# Antibody Fv variants against a RidA family protein

The target is a RidA family protein.

Target sequence: MSARNVVFPAGRQALYDRNRYSPAIRSNGFLFVSGQVGSQEDGSPKQGLQEQVRQAFDNLNAILAAAGCSFEDVVDVTVFMVDPQSRFEQIWEVVPEYWGQAPHPTLTAVGVTWLYGFDFEIKVIAKLPRAGEG

Starting Fv, with heavy (HC) and light (LC) chains each numbered sequentially: VH: EVQLVQSGAEVKKPGSSVKVSCKASGYTSTNHHISWVRQAPGQGLEWMGVIATAVGLTNYAQKFQGRVTITADESTSTAYMELSSLRSEDTAVYYCARGSVYSRLAPEYWGQGTLVTVSS VL: NFMLTQPHSVSESPGKTVTISCTRSSGDISYNSLQWYQQRPGSAPTTVIYEASKRPSGVPDRFSGSIDSSSNSASLTISGLKTEDEADYYCQSSDREERIAVFGGGTKLTVL

Structure prediction before any mutation:
Amino acid sequence: MSARNVVFPAGRQALYDRNRYSPAIRSNGFLFVSGQVGSQEDGSPKQGLQEQVRQAFDNLNAILAAAGCSFEDVVDVTVFMVDPQSRFEQIWEVVPEYWGQAPHPTLTAVGVTWLYGFDFEIKVIAKLPRAGEG
Amino acid sequence: EVQLVQSGAEVKKPGSSVKVSCKASGYTSTNHHISWVRQAPGQGLEWMGVIATAVGLTNYAQKFQGRVTITADESTSTAYMELSSLRSEDTAVYYCARGSVYSRLAPEYWGQGTLVTVSS
Amino acid sequence: NFMLTQPHSVSESPGKTVTISCTRSSGDISYNSLQWYQQRPGSAPTTVIYEASKRPSGVPDRFSGSIDSSSNSASLTISGLKTEDEADYYCQSSDREERIAVFGGGTKLTVL
Repeated sequence: MSARNVVFPAGRQALYDRNRYSPAIRSNGFLFVSGQVGSQEDGSPKQGLQEQVRQAFDNLNAILAAAGCSFEDVVDVTVFMVDPQSRFEQIWEVVPEYWGQAPHPTLTAVGVTWLYGFDFEIKVIAKLPRAGEG
Repeated sequence: EVQLVQSGAEVKKPGSSVKVSCKASGYTSTNHHISWVRQAPGQGLEWMGVIATAVGLTNYAQKFQGRVTITADESTSTAYMELSSLRSEDTAVYYCARGSVYSRLAPEYWGQGTLVTVSS
Repeated sequence: NFMLTQPHSVSESPGKTVTISCTRSSGDISYNSLQWYQQRPGSAPTTVIYEASKRPSGVPDRFSGSIDSSSNSASLTISGLKTEDEADYYCQSSDREERIAVFGGGTKLTVL
């Protein structure tokens, strides 16, 4: 897999290099995006549960935009939540805002015991825009 | 608030080219999509093409393929549309429009429009 | 590519309800975002409906939008018509995989 298939969000190259995983990979017309958490620039969680969720989507958008995509290009979604029984209602006031008009992406949401100190993580697969012939 | 400010009206001769600018007012580091849409007098809205400003990826309506070039300059937050080999039927108001972060081909903000008159 | 077909004109009395249709010629209308724009003479278009049924802030709730997948069409409904609603209305949609957008031909609404 060549370096040109790896997508980096603006201003986050060093973090991804340190942790030895790609922010996203282009393959066969799809964009595979690493799970995004509601981290601020210093790596700490954004304060407030719904604000943390919106921050995760902001971080996701930075990657989508770097690939020429937007949220309507998302075809598959996996959501991870710590303690969803107490948190699901607040999280789900935010999450559906991002899918817009039907048909919506496929979605799996699961509870986990730990997400590195975060409460929410979102992983997506998106359809890449058709590259120009050239 | 984000505003799209376009360059002023132009009068052009047939066979020449025109380049219209669209500057986002205020600073932004956020990637977005800029579409160009024209409207001839008394006619409807006609989509011309789009650019993803962060990566310079463009796509054009088939009707304009080969005559239109859309570019962006991130350092000045400005997009440009150039239409070549002008004809009288290219007389129109040319709009730029910014798509939403969620629906990139759906205009959310519109420029004020630029009248281009093509006359001999 | 696809087309969006709208009636050329519609008219109705103040206080009444009007519906403007928008039919997509190919591809499922529900797969791509659909917008409605209002344009008054001499002005740039403004959004009255986005993502088929949502209203931007400041647009009154008497404007509503819907999709009918069985007829592959969208509708803009304006209830309680006011004379200020007299304008041209355009639907817009896209093929996001081919990265193209299309406007409907526009509908002139007259309020008598």

All structures and changes in binding described here are predictions, not measurements.

## CDR-H3 and CDR-L1

Trial 1 mutates HC Arg104 to Pro in CDR-H3, where the arginine forms a salt bridge with target Asp73. The variant is predicted to be a far worse binder than the starting design. It cannot be placed reliably on the target. Proline removes the positive charge and restricts the backbone, and either effect could be responsible.

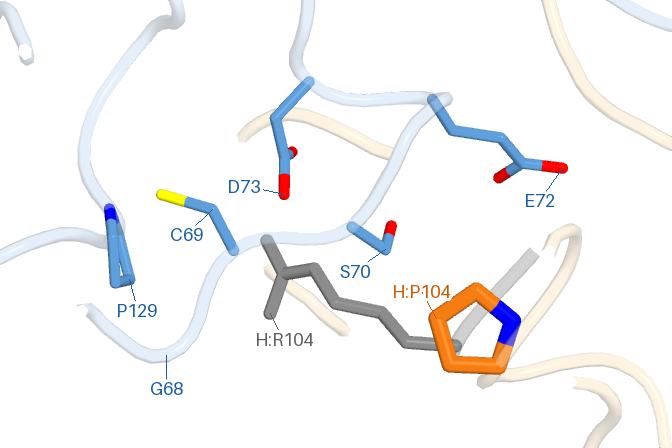
HC Arg104 to Pro, with the old side chain in gray, the new one in orange and target residues, including Glu72 and Asp73, in blue. The close-ups each come from a single predicted structure, whose polar contacts are dashed; the text counts only contacts that most of the models share.

Trial 2 changes HC Ser103 to Asn, at a position that only grazes target Ser70 and Glu72. Against the starting design, the variant is expected to bind more weakly. Asparagine grazes the same residues. Elsewhere, LC Asn32 loses its hydrogen bond to target Gln101 while other LC polar contacts form, so the cause is unclear.

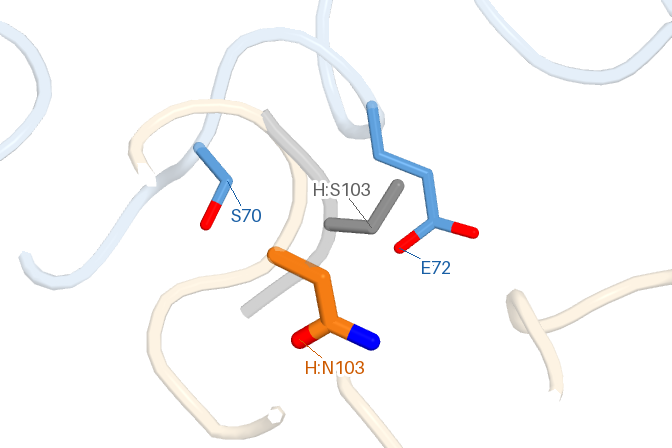
HC Ser103 to Asn, beside target Ser70 and Glu72.

Trial 3 mutates LC Asn32 to Arg in CDR-L1, where the asparagine makes a backbone hydrogen bond to target Gln101. When this mutation enters the starting design, predicted binding declines sharply. No dependable model of the complex emerges. A long, charged side chain may fit poorly where the backbone approaches the target so closely.

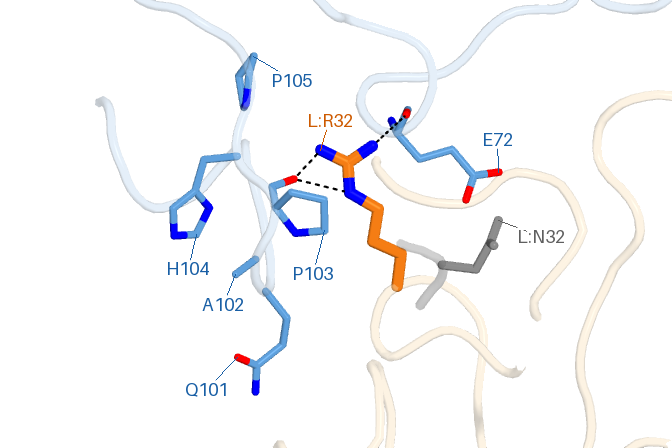
LC Asn32 to Arg, near target Glu72, Gln101, Ala102 and Pro103.

Trial 4 changes HC Tyr102 to Ile in CDR-H3. The tyrosine rests against target Phe71 and shares a backbone-to-backbone hydrogen bond with target Glu72. The variant is predicted to be a better binder than the start and becomes the best design so far. Isoleucine keeps that bond, adds a backbone hydrogen bond to target Ser70 and packs against target Tyr98. A compact hydrophobic side chain may suit this space between helical segments better than a ring.

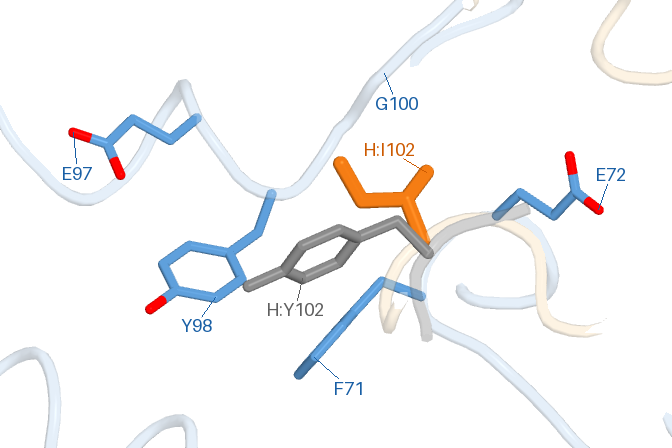
HC Tyr102 to Ile, with target Phe71, Glu72 and Tyr98.

Trial 5 combines HC Thr30 to Asn with HC Ile102 to Lys. The threonine, in CDR-H1, has no persistent target contact, while the isoleucine engages target Ser70, Glu72 and Tyr98. Compared with the best design so far, modelled binding is weaker. The asparagine stays out of contact. Lysine retains target Glu72 and Tyr98 as partners but trades the Ser70 bond for one to the backbone of target Glu97. A charge beside aromatic residues may be costly, although the two mutations are not separated.

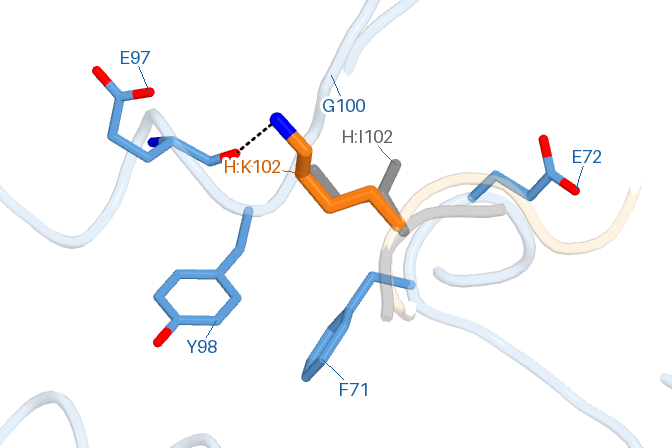
HC Ile102 to Lys, with target Glu72, Glu97 and Tyr98.

Trial 6 pairs HC Leu105 to His with LC Tyr31 to Asn. The CDR-H3 leucine makes no lasting target contact, and the CDR-L1 tyrosine lies against target Pro103. With both mutations in the best design so far, predicted binding falls steeply. The bound arrangement is too uncertain to assign contacts. Lost ring-on-proline packing is a plausible cause, but histidine could also disturb CDR-H3.

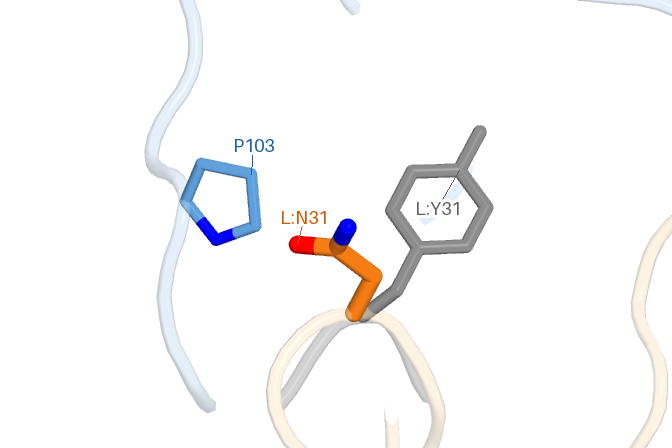
LC Tyr31 to Asn near target Pro103, with the variant overlaid on the earlier design's pose.

## CDR-H1, CDR-H2 and the neighbouring loops

Trial 7 mutates HC Ser29 to Phe, at a CDR-H1 position with no stable target contact. The variant is computed to be a better binder than the best design so far and is carried forward, together with HC Ile102. Phenylalanine also stays off the target. Hydrogen bonds appear from HC Asn31 to target Asn61, HC Arg104 to target Ser70 and LC Glu51 to target Gln101, while some packing against target Ser70 and Arg130 is lost. The effect seems indirect, perhaps through the ring settling CDR-H1 against its own domain.

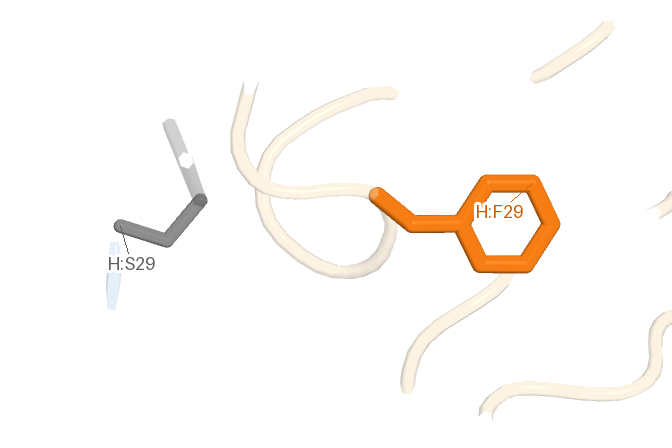
HC Ser29 to Phe, with the old binder overlaid on the new pose and no target residue near enough to draw.

Trial 8 changes LC Tyr31 to Ile, where the tyrosine now contacts target Ala102 and Pro103. The variant and the best design so far are predicted to bind about equally, and tyrosine stays. Isoleucine covers the same residues, and LC Ile29 gains a backbone hydrogen bond to target Gln101. This nonpolar patch of loop apparently accepts either aliphatic or aromatic packing.

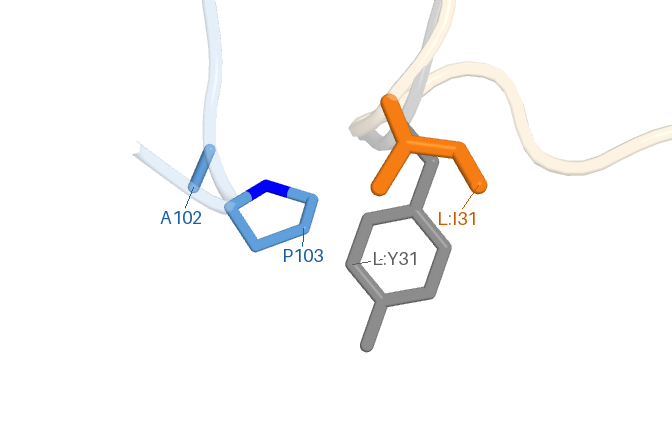
LC Tyr31 to Ile, beside target Ala102 and Pro103.

Trial 9 returns HC Ile102 to Tyr. The isoleucine has backbone hydrogen bonds with target Ser70 and Glu72 and leans on target Tyr98. When tyrosine enters the best design so far, modelled binding declines. It keeps both bonds, contacts target Phe71, Glu72, Trp99 and Gly100, and hydrogen bonds to the backbone of target Gln101. However, packing against target Tyr98 disappears, and LC Glu51 loses its hold on target Gly100 and Gln101. The ring's wider reach apparently does not repay these losses.

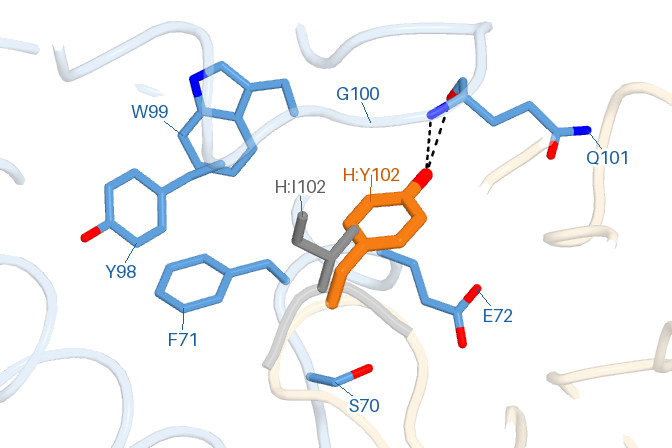
HC Ile102 to Tyr, among target Phe71, Tyr98, Trp99, Gly100 and Gln101.

Trial 10 combines HC Leu57 to Arg in CDR-H2 with HC Pro107 to Leu in CDR-H3. The original leucine sits against target Pro129, and the proline has no regular target contact. The variant is predicted to be a better binder than the best design so far, and both mutations are kept.

HC Arg57 only brushes target Pro129, and HC Leu107 remains out of contact. Elsewhere, LC Arg99 gains a salt bridge with target Asp73, LC Arg96 bonds to the backbone of target Ala102, and HC Arg104 packs against target Glu72. HC His33, Ile102 and Ser103 give up contacts with target Gly68, Ser70 and Glu72, respectively. A shift in how the Fv sits may explain the gain, which cannot be assigned to either mutation alone.

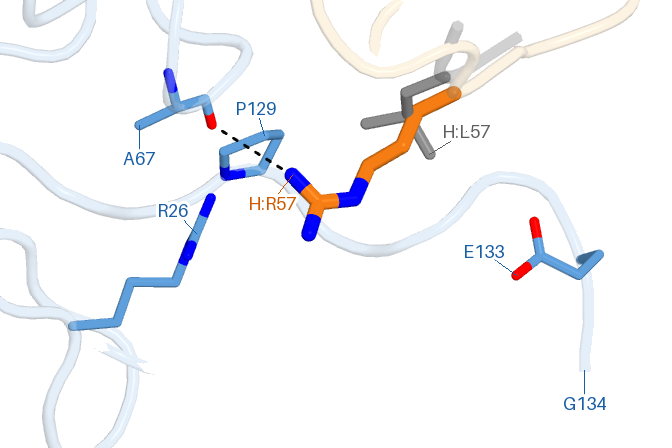
HC Leu57 to Arg, with target Ala67, Pro129 and Glu133.

## Around target Glu72 and Ala62

Trial 11 pairs HC Arg104 to Tyr with LC Tyr31 to Asp. The arginine now forms salt bridges with target Glu72 and Asp73, and the LC tyrosine covers target Ala102 and Pro103. Relative to the best design so far, the variant is expected to bind more weakly. HC Tyr104 packs only against target Ser70, and LC Asp31 scarcely reaches the nonpolar patch. Lost charge pairing and lost packing may both contribute, despite new backbone hydrogen bonds from HC Ile102.

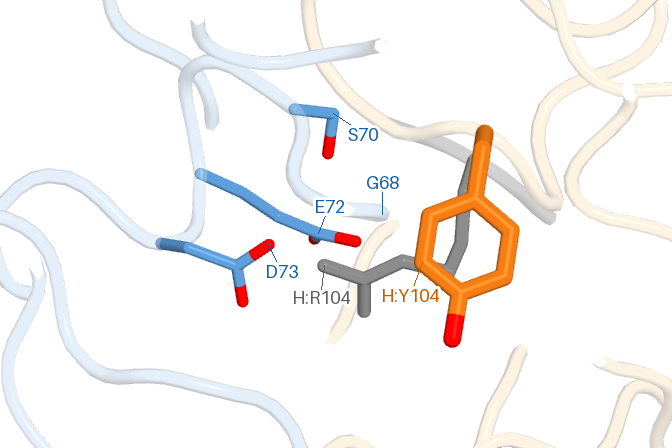
HC Arg104 to Tyr, near target Ser70, Glu72 and Asp73.

Trial 12 mutates HC Ser103 to Tyr, where the serine has only marginal contact with target Glu72. With this mutation in the best design so far, predicted binding holds roughly steady, and serine is retained. The ring lies against target Glu72 and Gly100 and hydrogen bonds to the backbone of target Gln101. LC Arg96 gains a salt bridge with target Glu72, but both it and LC Tyr31 release target Ala102, so gains and losses may cancel.

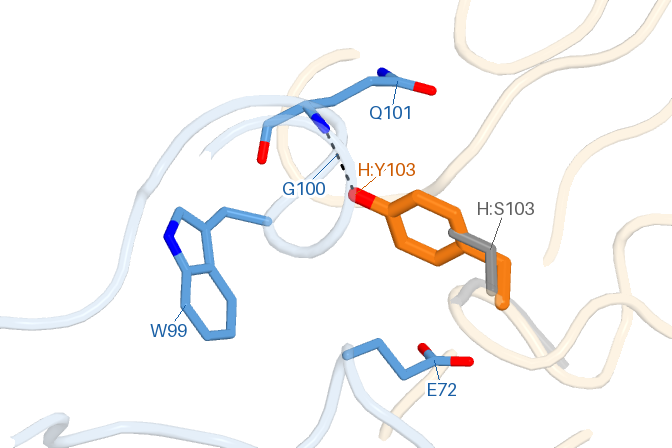
HC Ser103 to Tyr, with target Glu72, Trp99, Gly100 and Gln101.

Trial 13 changes HC Asn31 to Tyr in CDR-H1, where the asparagine skims the target helix at Asn61, Ala62 and Ala65. The variant is modelled as about as good a binder as the best design so far and is not adopted. Tyrosine packs against target Ala62, and HC Ile102 reaches target Phe71, but these additions seem to count for little.

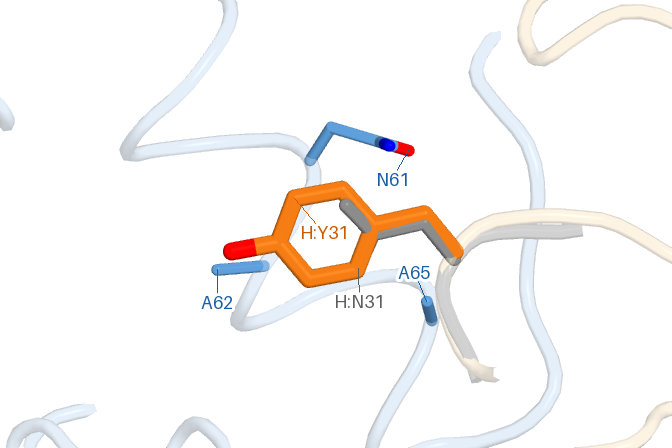
HC Asn31 to Tyr, beside target Asn61, Ala62 and Ala65.

Trial 14 repeats HC Ile102 to Tyr, now alongside HC Arg57 and Leu107. Here the isoleucine pairs with the backbone of target Glu72 and contacts target Tyr98. Against the best design so far, computed binding is weaker. The backbone bond survives, but packing moves from target Tyr98 to Phe71 and Trp99, again suggesting that the smaller, branched side chain fits better.

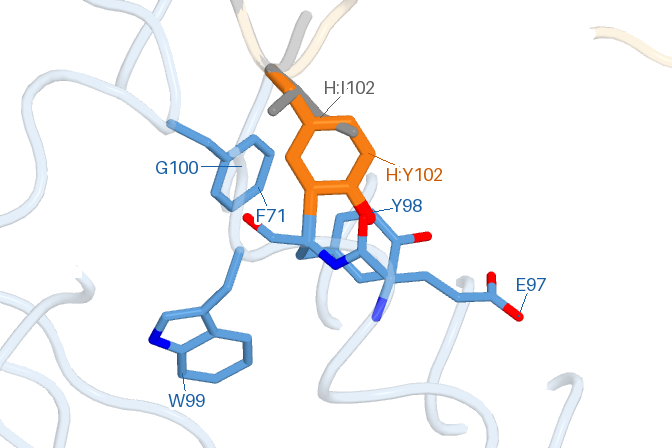
HC Ile102 to Tyr, with target Phe71, Tyr98 and Trp99.

## The interface as a whole

The best design overall comes from trial 10 and is predicted to bind far better than the start. It carries HC Ser29 to Phe, Leu57 to Arg, Tyr102 to Ile and Pro107 to Leu, and its interface is modelled with confidence.

Final sequence: VH: EVQLVQSGAEVKKPGSSVKVSCKASGYTFTNHHISWVRQAPGQGLEWMGVIATAVGRTNYAQKFQGRVTITADESTSTAYMELSSLRSEDTAVYYCARGSVISRLALEYWGQGTLVTVSS VL: NFMLTQPHSVSESPGKTVTISCTRSSGDISYNSLQWYQQRPGSAPTTVIYEASKRPSGVPDRFSGSIDSSSNSASLTISGLKTEDEADYYCQSSDREERIAVFGGGTKLTVL

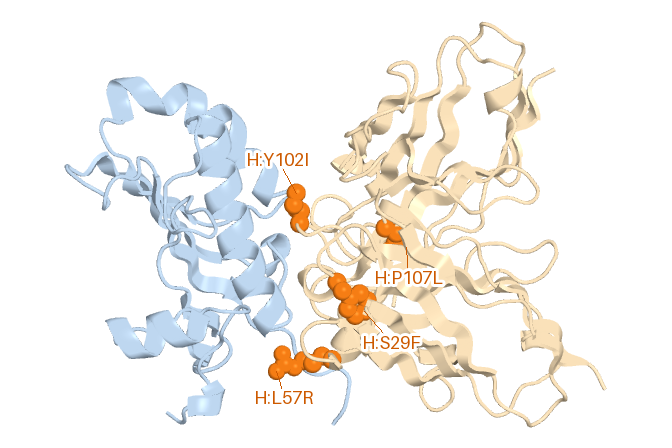
The whole final complex, with the target in pale blue, the binder in pale orange and side chains that differ from the start as orange spheres.

The predictions favor a CDR-H3 whose HC Val101 and Ile102 pair backbone to backbone with target Phe71 and Glu72, with the branched, nonpolar isoleucine against target Tyr98. They also favor complementary charges: HC Arg104 and LC Arg99 at the target's acidic Glu72 and Asp73, and LC Glu97 and Glu98 at target Arg130.

Along the target loop, LC Asn32, Leu34, Glu51 and Ala52 hydrogen bond to target Gln101, and LC position 31 does best with tyrosine or isoleucine over target Ala102 and Pro103. HC Phe29 and the pair of HC Arg57 and Leu107 appear to help indirectly.

The predictions argue against proline at HC 104, arginine at LC 32, asparagine at HC 103 and tyrosine at HC 102. Lysine at HC 102, tyrosine at HC 104, histidine at HC 105 and small polar residues at LC 31 are also suspect, though tested only in paired mutations. Aromatic rings that add target contacts do not necessarily improve predicted binding.